A minibinder against the Major exported protein

The starting design is an 82-residue minibinder that sits on the β-strands of the Major exported protein, pairing one of its own strands with the target and laying a helix alongside. All structures and binding outcomes here come from computation, and none has been measured.

Target sequence: MAVDILLKIDGIKGESVIDGHVDEIDVLAWSWGMTQSGTTHTATGGGAGKVNVSDITFTKLVDIATSDLIKACTSGRHIKKAELFVRKAGGAKPVEYLKITMEEVLVSSYNTGGSNDDLDRVQETLSFNFARFNLEYTQQDSKGGKKGSTKAGWDIAKNKPM

Starting design: DEAADFFAEIFRIFSALAAPVYKSKSGNYIFVFPDGDDEDEAAAFAAFDDDDDFERIPNAKNEPAPKSGSLTFFFRKSPRSQ

Structure prediction before any mutation:
């Protein structure tokens, strides 16, 4: 299945030409994770777990956003919102089946990779730390339309739902 | 417990995407997207210490949603079909 992965960052433009996502950032890959501790040894309350959310890591090609991302990383720039979209490629109205909205974002790392002669462009990796997030999943029906959606959001600092 | 319920809900959402899911004895789950790309699987496991044994779950949709442990997600853009 071919997919498009787009990253929209408040105040930072990329080079996407995809309709509905013009000037967003084309993403090659992303990785993310979380843990739930199941705290049985806490002295303060017992029983209540904590969701620990890792920074999300993106792989992209160097583009016009690169200098802004490096500056944001080195300065600790506060970014109000970033949105990650995953959708099926093609079709008249591709369904965006996964959307991750991140709030109060810091660029927590930036790494450049070696060049790949086959691709003509340099790859880079960056990570986002954020205070809150919302995940939205949209199911497609058999005709390619929207069947329904679910949302899950978490305030990491407060350890509670949004 | 809201944290445990949220963790389980995230598992259910990602399990619905019909991607390969791997589980370790330690309670670590790895989701690799899109399904069936061997290069994506190699990249996903390169991020883990090779001391952990992971087994693929045959039907992640039927796996009871965990209340604790870890969830790791790897998404890679697939090449367009030729």
């Amino acid at each position: 299945m071919a997919v498009d992965i787009l990253l929209k960052i408040d105040g930072i433009k990329g080079e996407s030409v995809i309709d509905g996502h013009v000037d967003e950032i084309d993403v090659l890959a992303w990785s993310w994770g979380m843990t739930q501790s199941g705290t049985t040894h806490t002295a303060t309350g017992g029983g209540a777990g904590k969701v620990n959310v890792s920074d999300i890591t993106f792989t992209k090609l160097v583009d016009i956003a690169t200098s802004d991302l490096i500056k944001a990383c080195t300065s600790g720039r506060h970014i109000k919102k970033a949105e990650l979209f995953v959708r099926k490629a093609g079709g008249a109205k591709p369904v965006e089946y996964l959307k991750i909205t991140m709030e109060e974002v810091l660029v927590s790392s930036y790494n450049t990779g070696g060049s790949n002669d086959d691709l003509d462009r340099v790859q880079e990796t960056l990570s986002f730390n954020f205070a809150r997030f919302n995940l939205e999943y949209t199911q497609q029906d058999s005709k390619g339309g929207k069947k329904g959606s679910t949302k899950a959001g978490w305030d990491i600092a407060k350890n509670k739902p949004m | 417990d809201e944290a445990a319920d949220f963790f389980a809900e995230i598992f259910r959402i990602f399990s619905a995407l019909a991607a390969p899911v791997y589980k370790s004895k330690s309670g670590n789950y790895i989701f690799v997207f899109p399904d069936g790309d061997d290069e994506d699987e190699a990249a996903a496991f390169a991020a883990f210490d090779d001391d952990d044994d992971f087994e693929r779950i045959p039907n992640a949709k039927n796996e009871p949603a965990p209340k604790s442990g870890s969830l790791t997600f790897f998404f890679r853009k697939s090449p367009r079909s030729q």

The binder's third strand and its flanking loops form a ladder of backbone hydrogen bonds, with G69, L71, F73, F75 and K77 facing target Q36, M34, W32, W30 and L28, respectively. The first helix supplies a largely hydrophobic face. Near its start, binder A3 and F6 meet target W154 and its surroundings. Binder F7 and I10 cover target M34, I13 and F14 rest on target L135, and A16 and L17 reach target Y137. Each mutant is compared with the parent sequence, meaning the best design so far.

With E2->A, the predicted association with the target seems to hold. At the start of the binder helix, alanine touches target P161 just as glutamate does, suggesting that the carboxylate contributes little. The substitution is not carried forward.

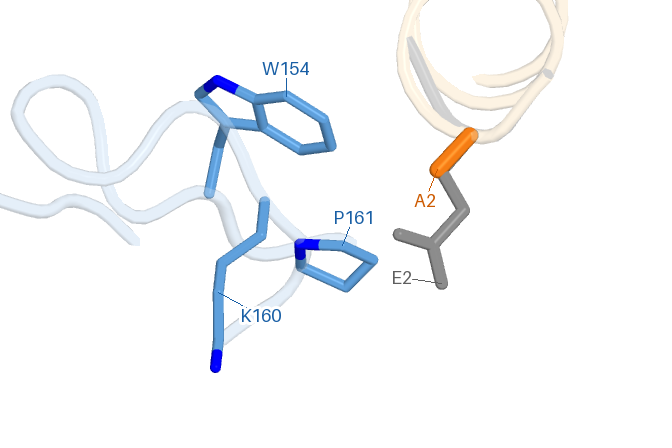
E2->A near target W154, K160 and P161, with the old side chain gray, the new one orange and target residues blue. The close-ups each come from a single predicted structure, whose polar contacts are dashed; some don't hold up in repeat predictions, and the text doesn't count them.

The binder is next altered by E2->R, F6->M, L17->R and F75->V, and its modelled grip loosens. Binder R2 adds target W154, but M6 loses target A152 and G153, R17 loses target Y137, and V75 loses target L98. Removing two aromatic rings and a leucine plausibly thins the hydrophobic interface, though no single substitution can be blamed. The parent sequence stays.

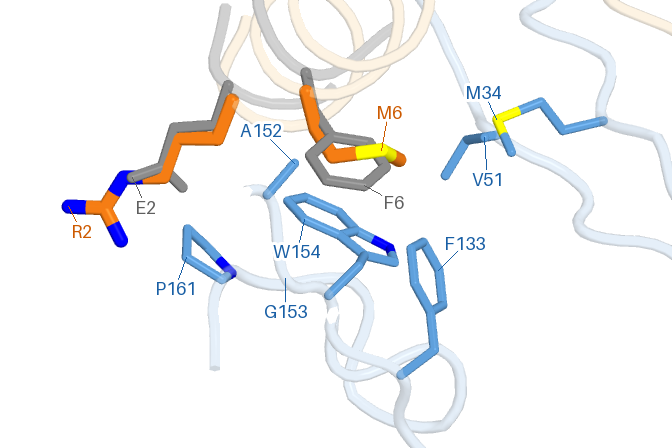
F6->M and E2->R with target residues including V51, F133, A152, W154 and P161.

If K25->E is made, the binder is expected to bind equally well. This loop position has no lasting contact with the target as either lysine or glutamate, which probably explains why reversing its charge goes unnoticed. K25 is retained.

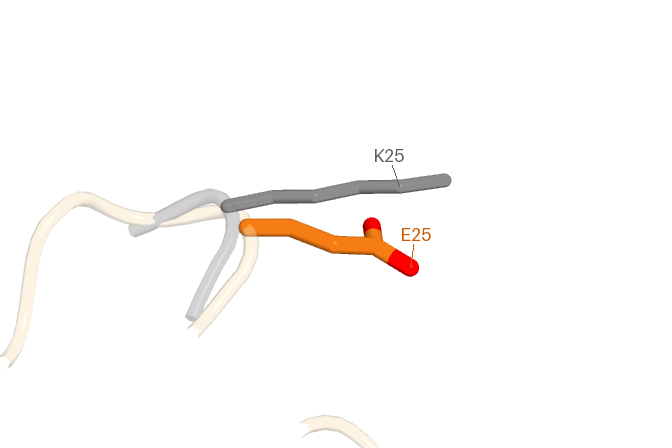
K25->E, with no target residue near enough to be drawn.

If you make I13->M in the helix, predicted binding stays put. Methionine keeps target L135 and trades target Y137 for E136 and K151, while binder A16 also loses Y137. The flexible side chain appears to redistribute the packing without a net gain, and I13 stays.

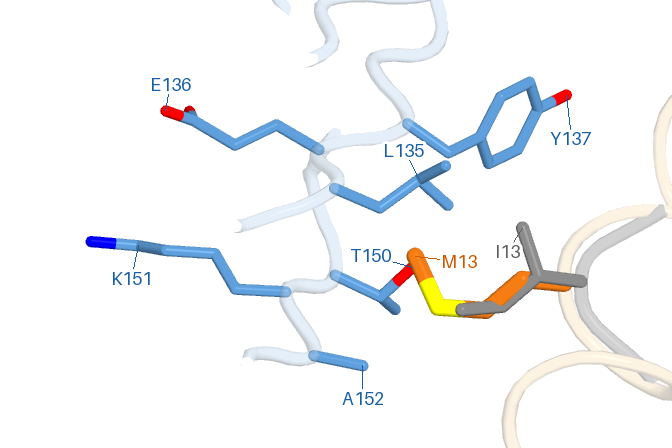
I13->M beside target L135, E136, Y137 and T150 to A152.

For F75->Q, the computed call is no difference. Glutamine preserves the backbone pairing with target W30, gives up the ring's contact with target L98, and gains target I5 and a further hydrogen bond to W30. The new interactions may offset the lost aromatic surface. The parent sequence is unchanged.

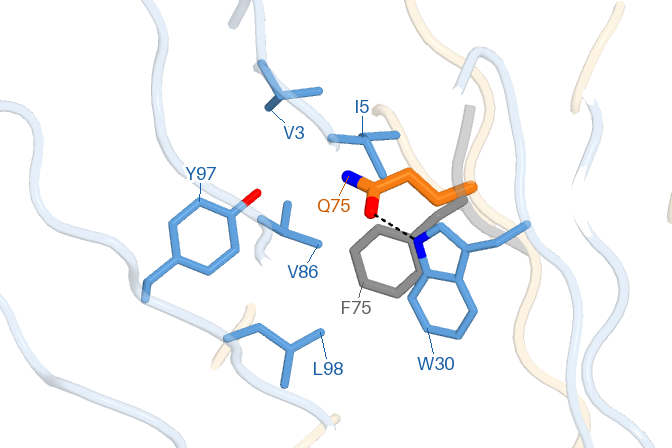
F75->Q among target V3, I5, W30, V86, Y97 and L98.

The combination of E2->D, I10->N, A43->R and L71->F seems to hurt predicted binding. Binder N10 and F71 still meet target M34, D2 adds target W154, and position 43 in the second helix stays out of the interface. Lost contacts therefore do not explain the decline. A polar asparagine against methionine could be costly, but that is not isolated here. The mutant is dropped.

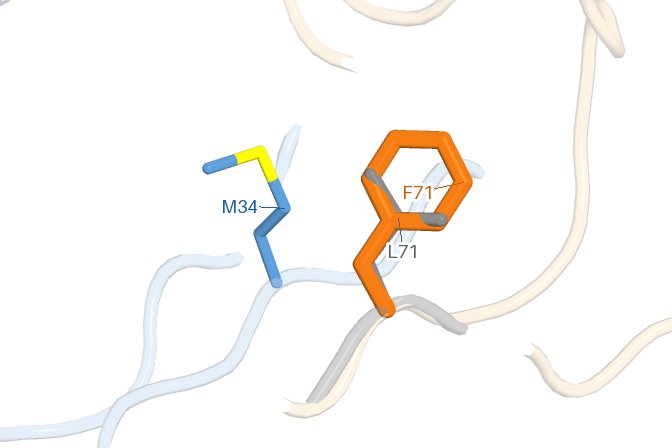
L71->F next to target M34.

With E2->A, A19->G, I30->K and E55->V, the modelled association seems to improve. Binder A2 now touches target W154 as well as P161, and the unchanged binder F14 picks up target W30. Positions 19 and 55 in loops and 30 in the second strand have no persistent target contact before or after. Since E2->A alone is neutral, the others presumably contribute indirectly, perhaps through how the helix settles. All four enter the parent sequence.

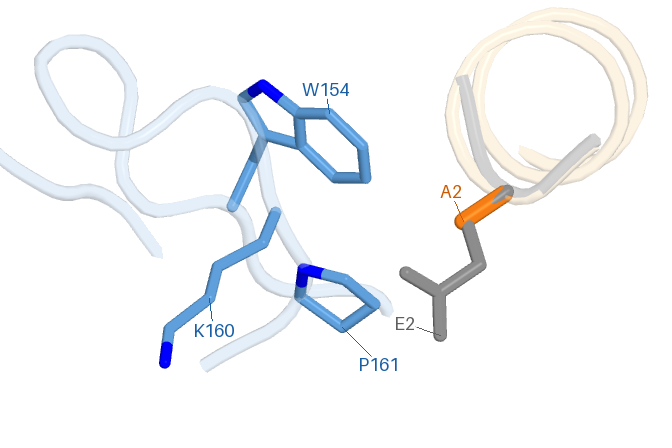
E2->A alongside target W154, K160 and P161.

This parent sequence is altered by D1->Y, F14->W and L71->H, and its predicted grip loosens greatly. Binder Y1 exchanges a hydrogen bond to the target G49 backbone for contact with target P161. The larger W14 meets target W32 instead of W30, and H71 keeps its backbone bond to target M34 but loses the packing there. The whole binder shifts, pulling its A2 off target W154 and P161. Crowding by the indole is one possible cause, and none of the three is kept.

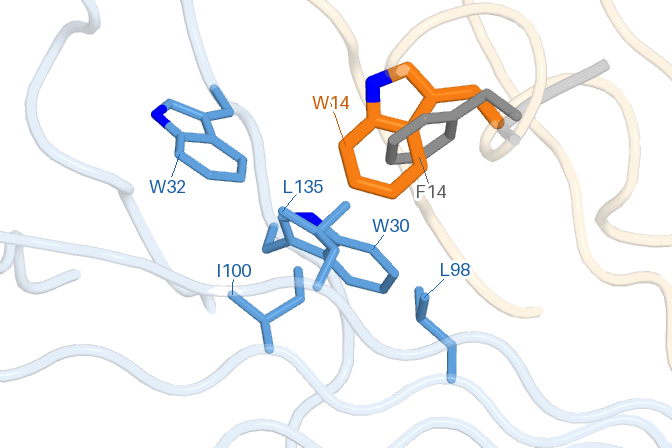
F14->W amid target W30, W32, L98, I100 and L135.

If S78->K is made, the binder is predicted to bind about as well as before. The position lies in the loop beyond the pairing strand, and neither residue settles against the target, so the added charge apparently finds no partner. S78 remains.

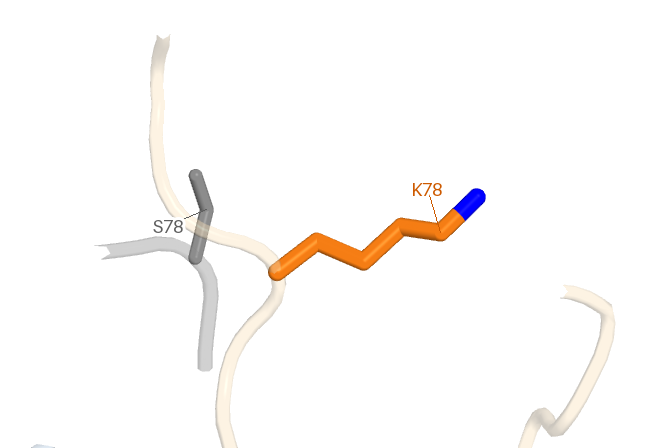
S78->K, with no target residue within drawing distance.

If you make F74->L, F75->D, K77->R and Q82->R, computed binding goes down. Where binder F74 rests on target S31, leucine only grazes it. Binder D75 gains a hydrogen bond to target W30 but loses target L98, R77 adds a bond to the target V27 backbone, and R82 stays free. A carboxylate in the largely nonpolar surroundings of position 75 may cost more in desolvation than these bonds repay, although the effects cannot be separated. The set is discarded.

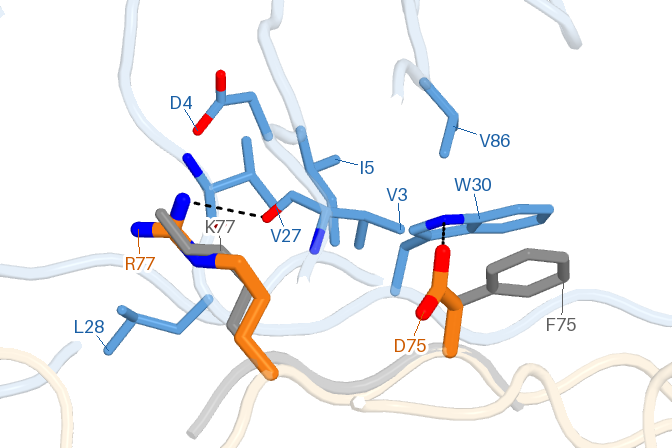
F75->D and K77->R with target residues including I5, V27, L28 and W30.

For D1->Q, E9->L and L17->M together, the prediction is no difference. Binder Q1 loses the hydrogen bond to target G49, L9 makes firmer contact with target A152 than glutamate does, and M17 swaps target Y97 for L98 while holding Y137. Gains and losses may cancel, and the parent sequence stands.

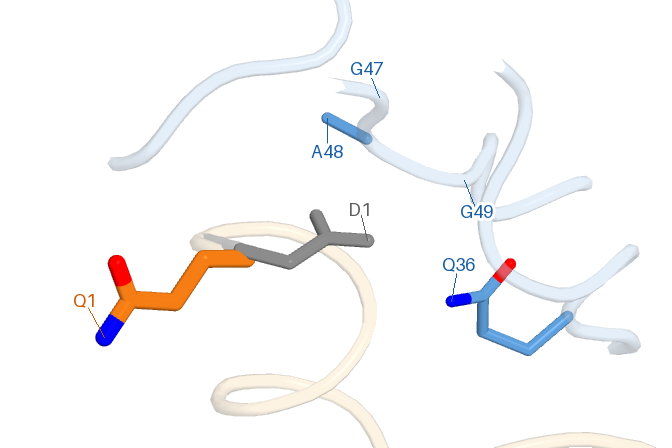
D1->Q near target Q36, G47, A48 and G49.

The K77->A substitution seems to do nothing to predicted affinity. Alanine retains the backbone bond to target L28 and the contacts with target I5 and L28, while neighbouring binder S78 gains hydrogen bonds to target V3. The lysine's charge thus looks dispensable at this end of the ladder, but with no improvement K77 stays.

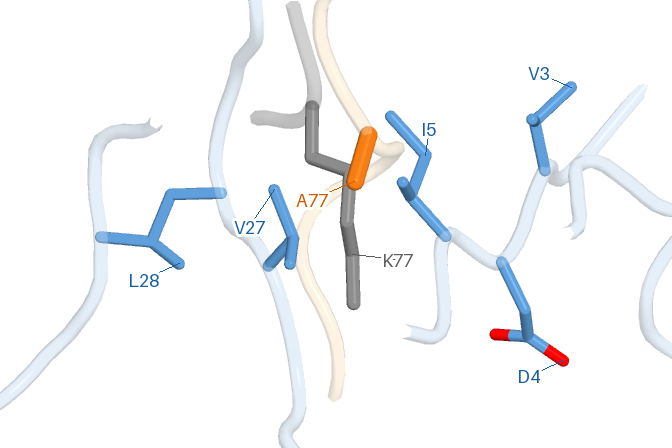
K77->A beside target V3, D4, I5, V27 and L28.

With F14->Y, the computed association seems to deteriorate. Phenylalanine projects from the helix onto target W30 and L135, whereas tyrosine merely brushes target W32, M34 and L135. Binder F75 also loses target L98, and new hydrogen bonds elsewhere do not compensate. Only a hydroxyl is added, so I infer that this hydrophobic site tolerates extra bulk or polarity poorly, which also fits the tryptophan mutant. F14 is kept.

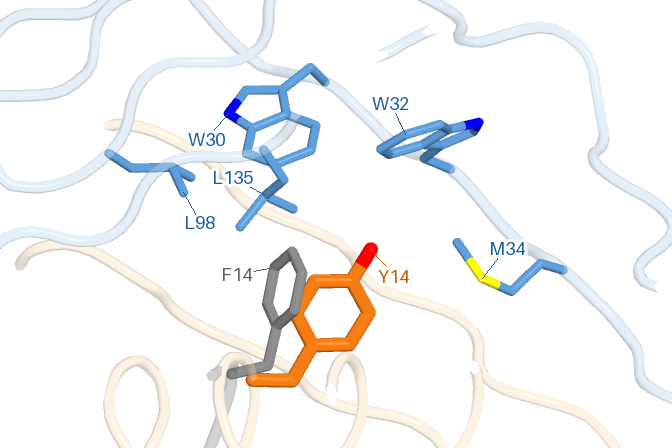
F14->Y among target W30, W32, M34, L98 and L135.

The pairing strand is altered by S70->T, and the predicted grip stays as it was. Serine hardly reaches target M34 and T35, while threonine, with its extra methyl, leans on T35. That small contact is apparently not enough to matter, and it is not adopted.

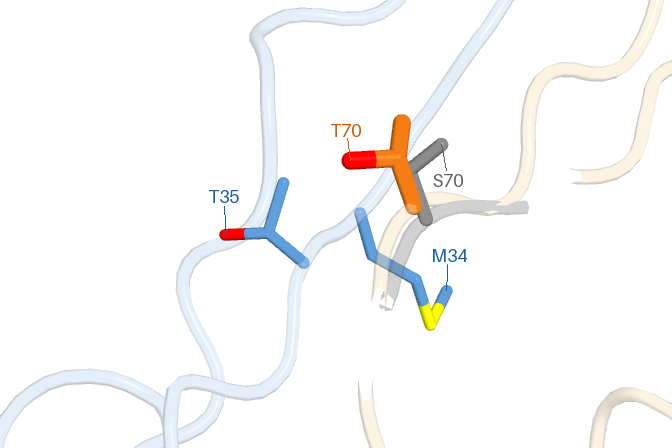
S70->T opposite target M34 and T35.

If F75->Q is made in the current parent sequence, the binder is predicted to bind better. Glutamine again trades target L98 for I5 and adds a hydrogen bond to target W30, but now it also bonds to target Y97. Binder F73 gains target W30, and F74 gains target A29. A more fully satisfied amide may explain why a substitution that is neutral in the starting design helps in this background. Q75 is carried forward.

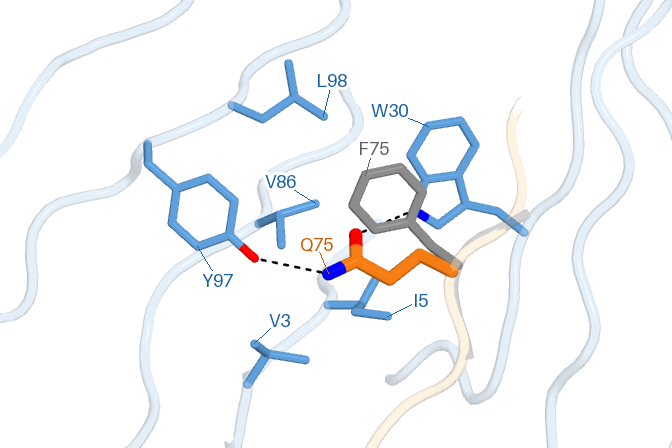
F75->Q surrounded by target V3, I5, W30, V86, Y97 and L98.

If you make P34->L, G36->D and S70->K, modelled binding goes up. Binder K70 lies against target T35, which serine only skims. Neither binder L34, in the second strand, nor D36, in the following loop, holds the target, but D35 between them now pairs with the backbone of target M1 and touches target A2. Because threonine at 70 reaches T35 without benefit, a repositioned loop is an attractive explanation, though no mutant isolates it. All three join the parent sequence.

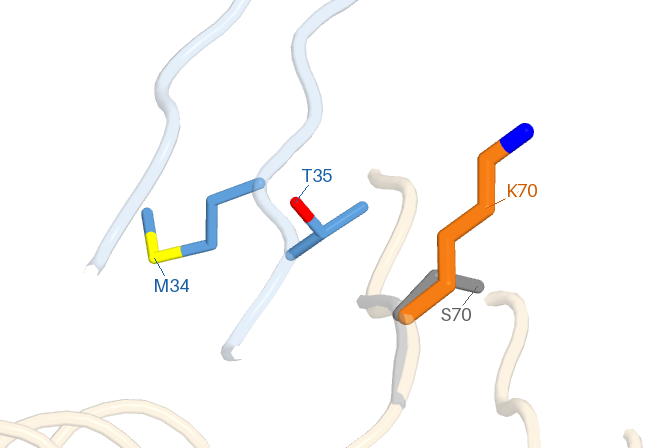
S70->K next to target M34 and T35.

For Q75->T, the computed call is far worse. Threonine keeps the backbone pairing and packing with target W30, but loses target I5 and the side-chain hydrogen bonds to target W30 and Y97. No other contacts change. Polarity alone seems insufficient here, and the side chain probably needs reach: phenylalanine and glutamine have it, while the shorter valine and aspartate both appear in poorer mutants. Q75 stays.

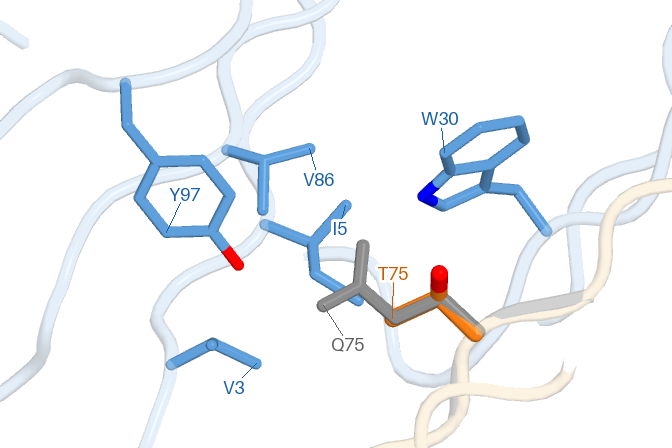
Q75->T with target V3, I5, W30, V86 and Y97.

The combination of A3->V, I10->R, K70->S and L71->M seems to hurt predicted binding. Binder V3 moves from target G49 and K50 to A48, and binder D1 loses its bond to G49. Binder R10 extends to target A152 and W154 and bonds to the G153 backbone, but brings a charge into the hydrophobic helix face. Binder S70 largely releases target T35, while M71 gains packing on target M34. Crowding at position 3 or burial of the arginine could be responsible, and the mutant is set aside.

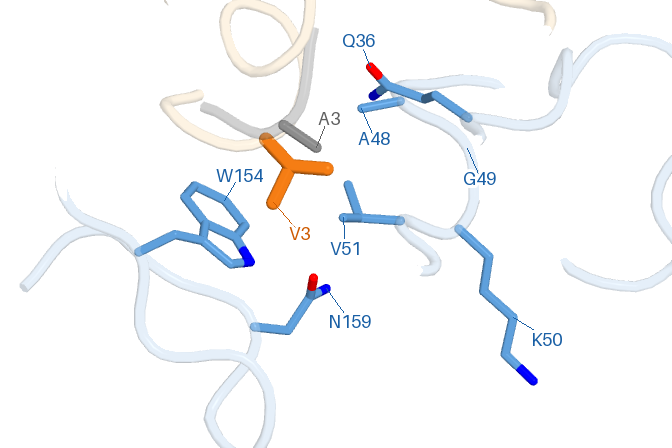
A3->V near target Q36, A48 to V51, W154 and N159.

The best design overall carries E2->A, A19->G, I30->K, P34->L, G36->D, E55->V, S70->K and F75->Q. It is predicted to bind far better than the starting design, and its interface is modelled with confidence.

Final design: DAAADFFAEIFRIFSALAGPVYKSKSGNYKFVFLDDDDEDEAAAFAAFDDDDDFVRIPNAKNEPAPKSGKLTFFQRKSPRSQ

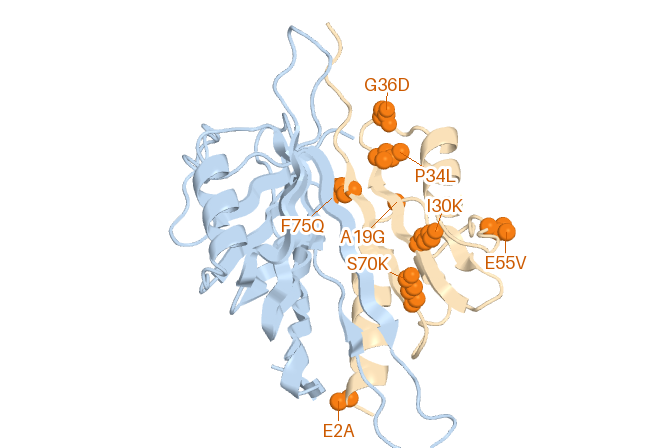
The whole final complex, with the target pale blue, the binder pale orange and side chains that differ from the start as orange spheres.

The predictions favor a binder that pairs its backbone along target L28 to Q36 and covers the adjoining hydrophobic surface with a helix. On that helix, they favor a small A3 near target W154, aromatic F6 and F7 against target F133 and M34, respectively, and a nonpolar I10. The evidence for positions 3, 6 and 10 comes from combined substitutions, and for F7 from contacts alone. The clearest helix preference is phenylalanine at 14, against target W30, L98 and L135.

On the binder strand, they favor glutamine at 75, long enough to touch target I5 and hydrogen bond to target W30 and Y97, although its advantage over phenylalanine depends on the background. Binder K70 on target T35 and binder D35 on the target's N-terminus accompany a further predicted gain. Binder positions 2 and 77 tolerate alanine, and 13 tolerates methionine. The predictions argue against short side chains at 75, larger or more polar rings at 14 and, more tentatively, polar or charged residues in the helix's hydrophobic face, even when they bring a new hydrogen bond.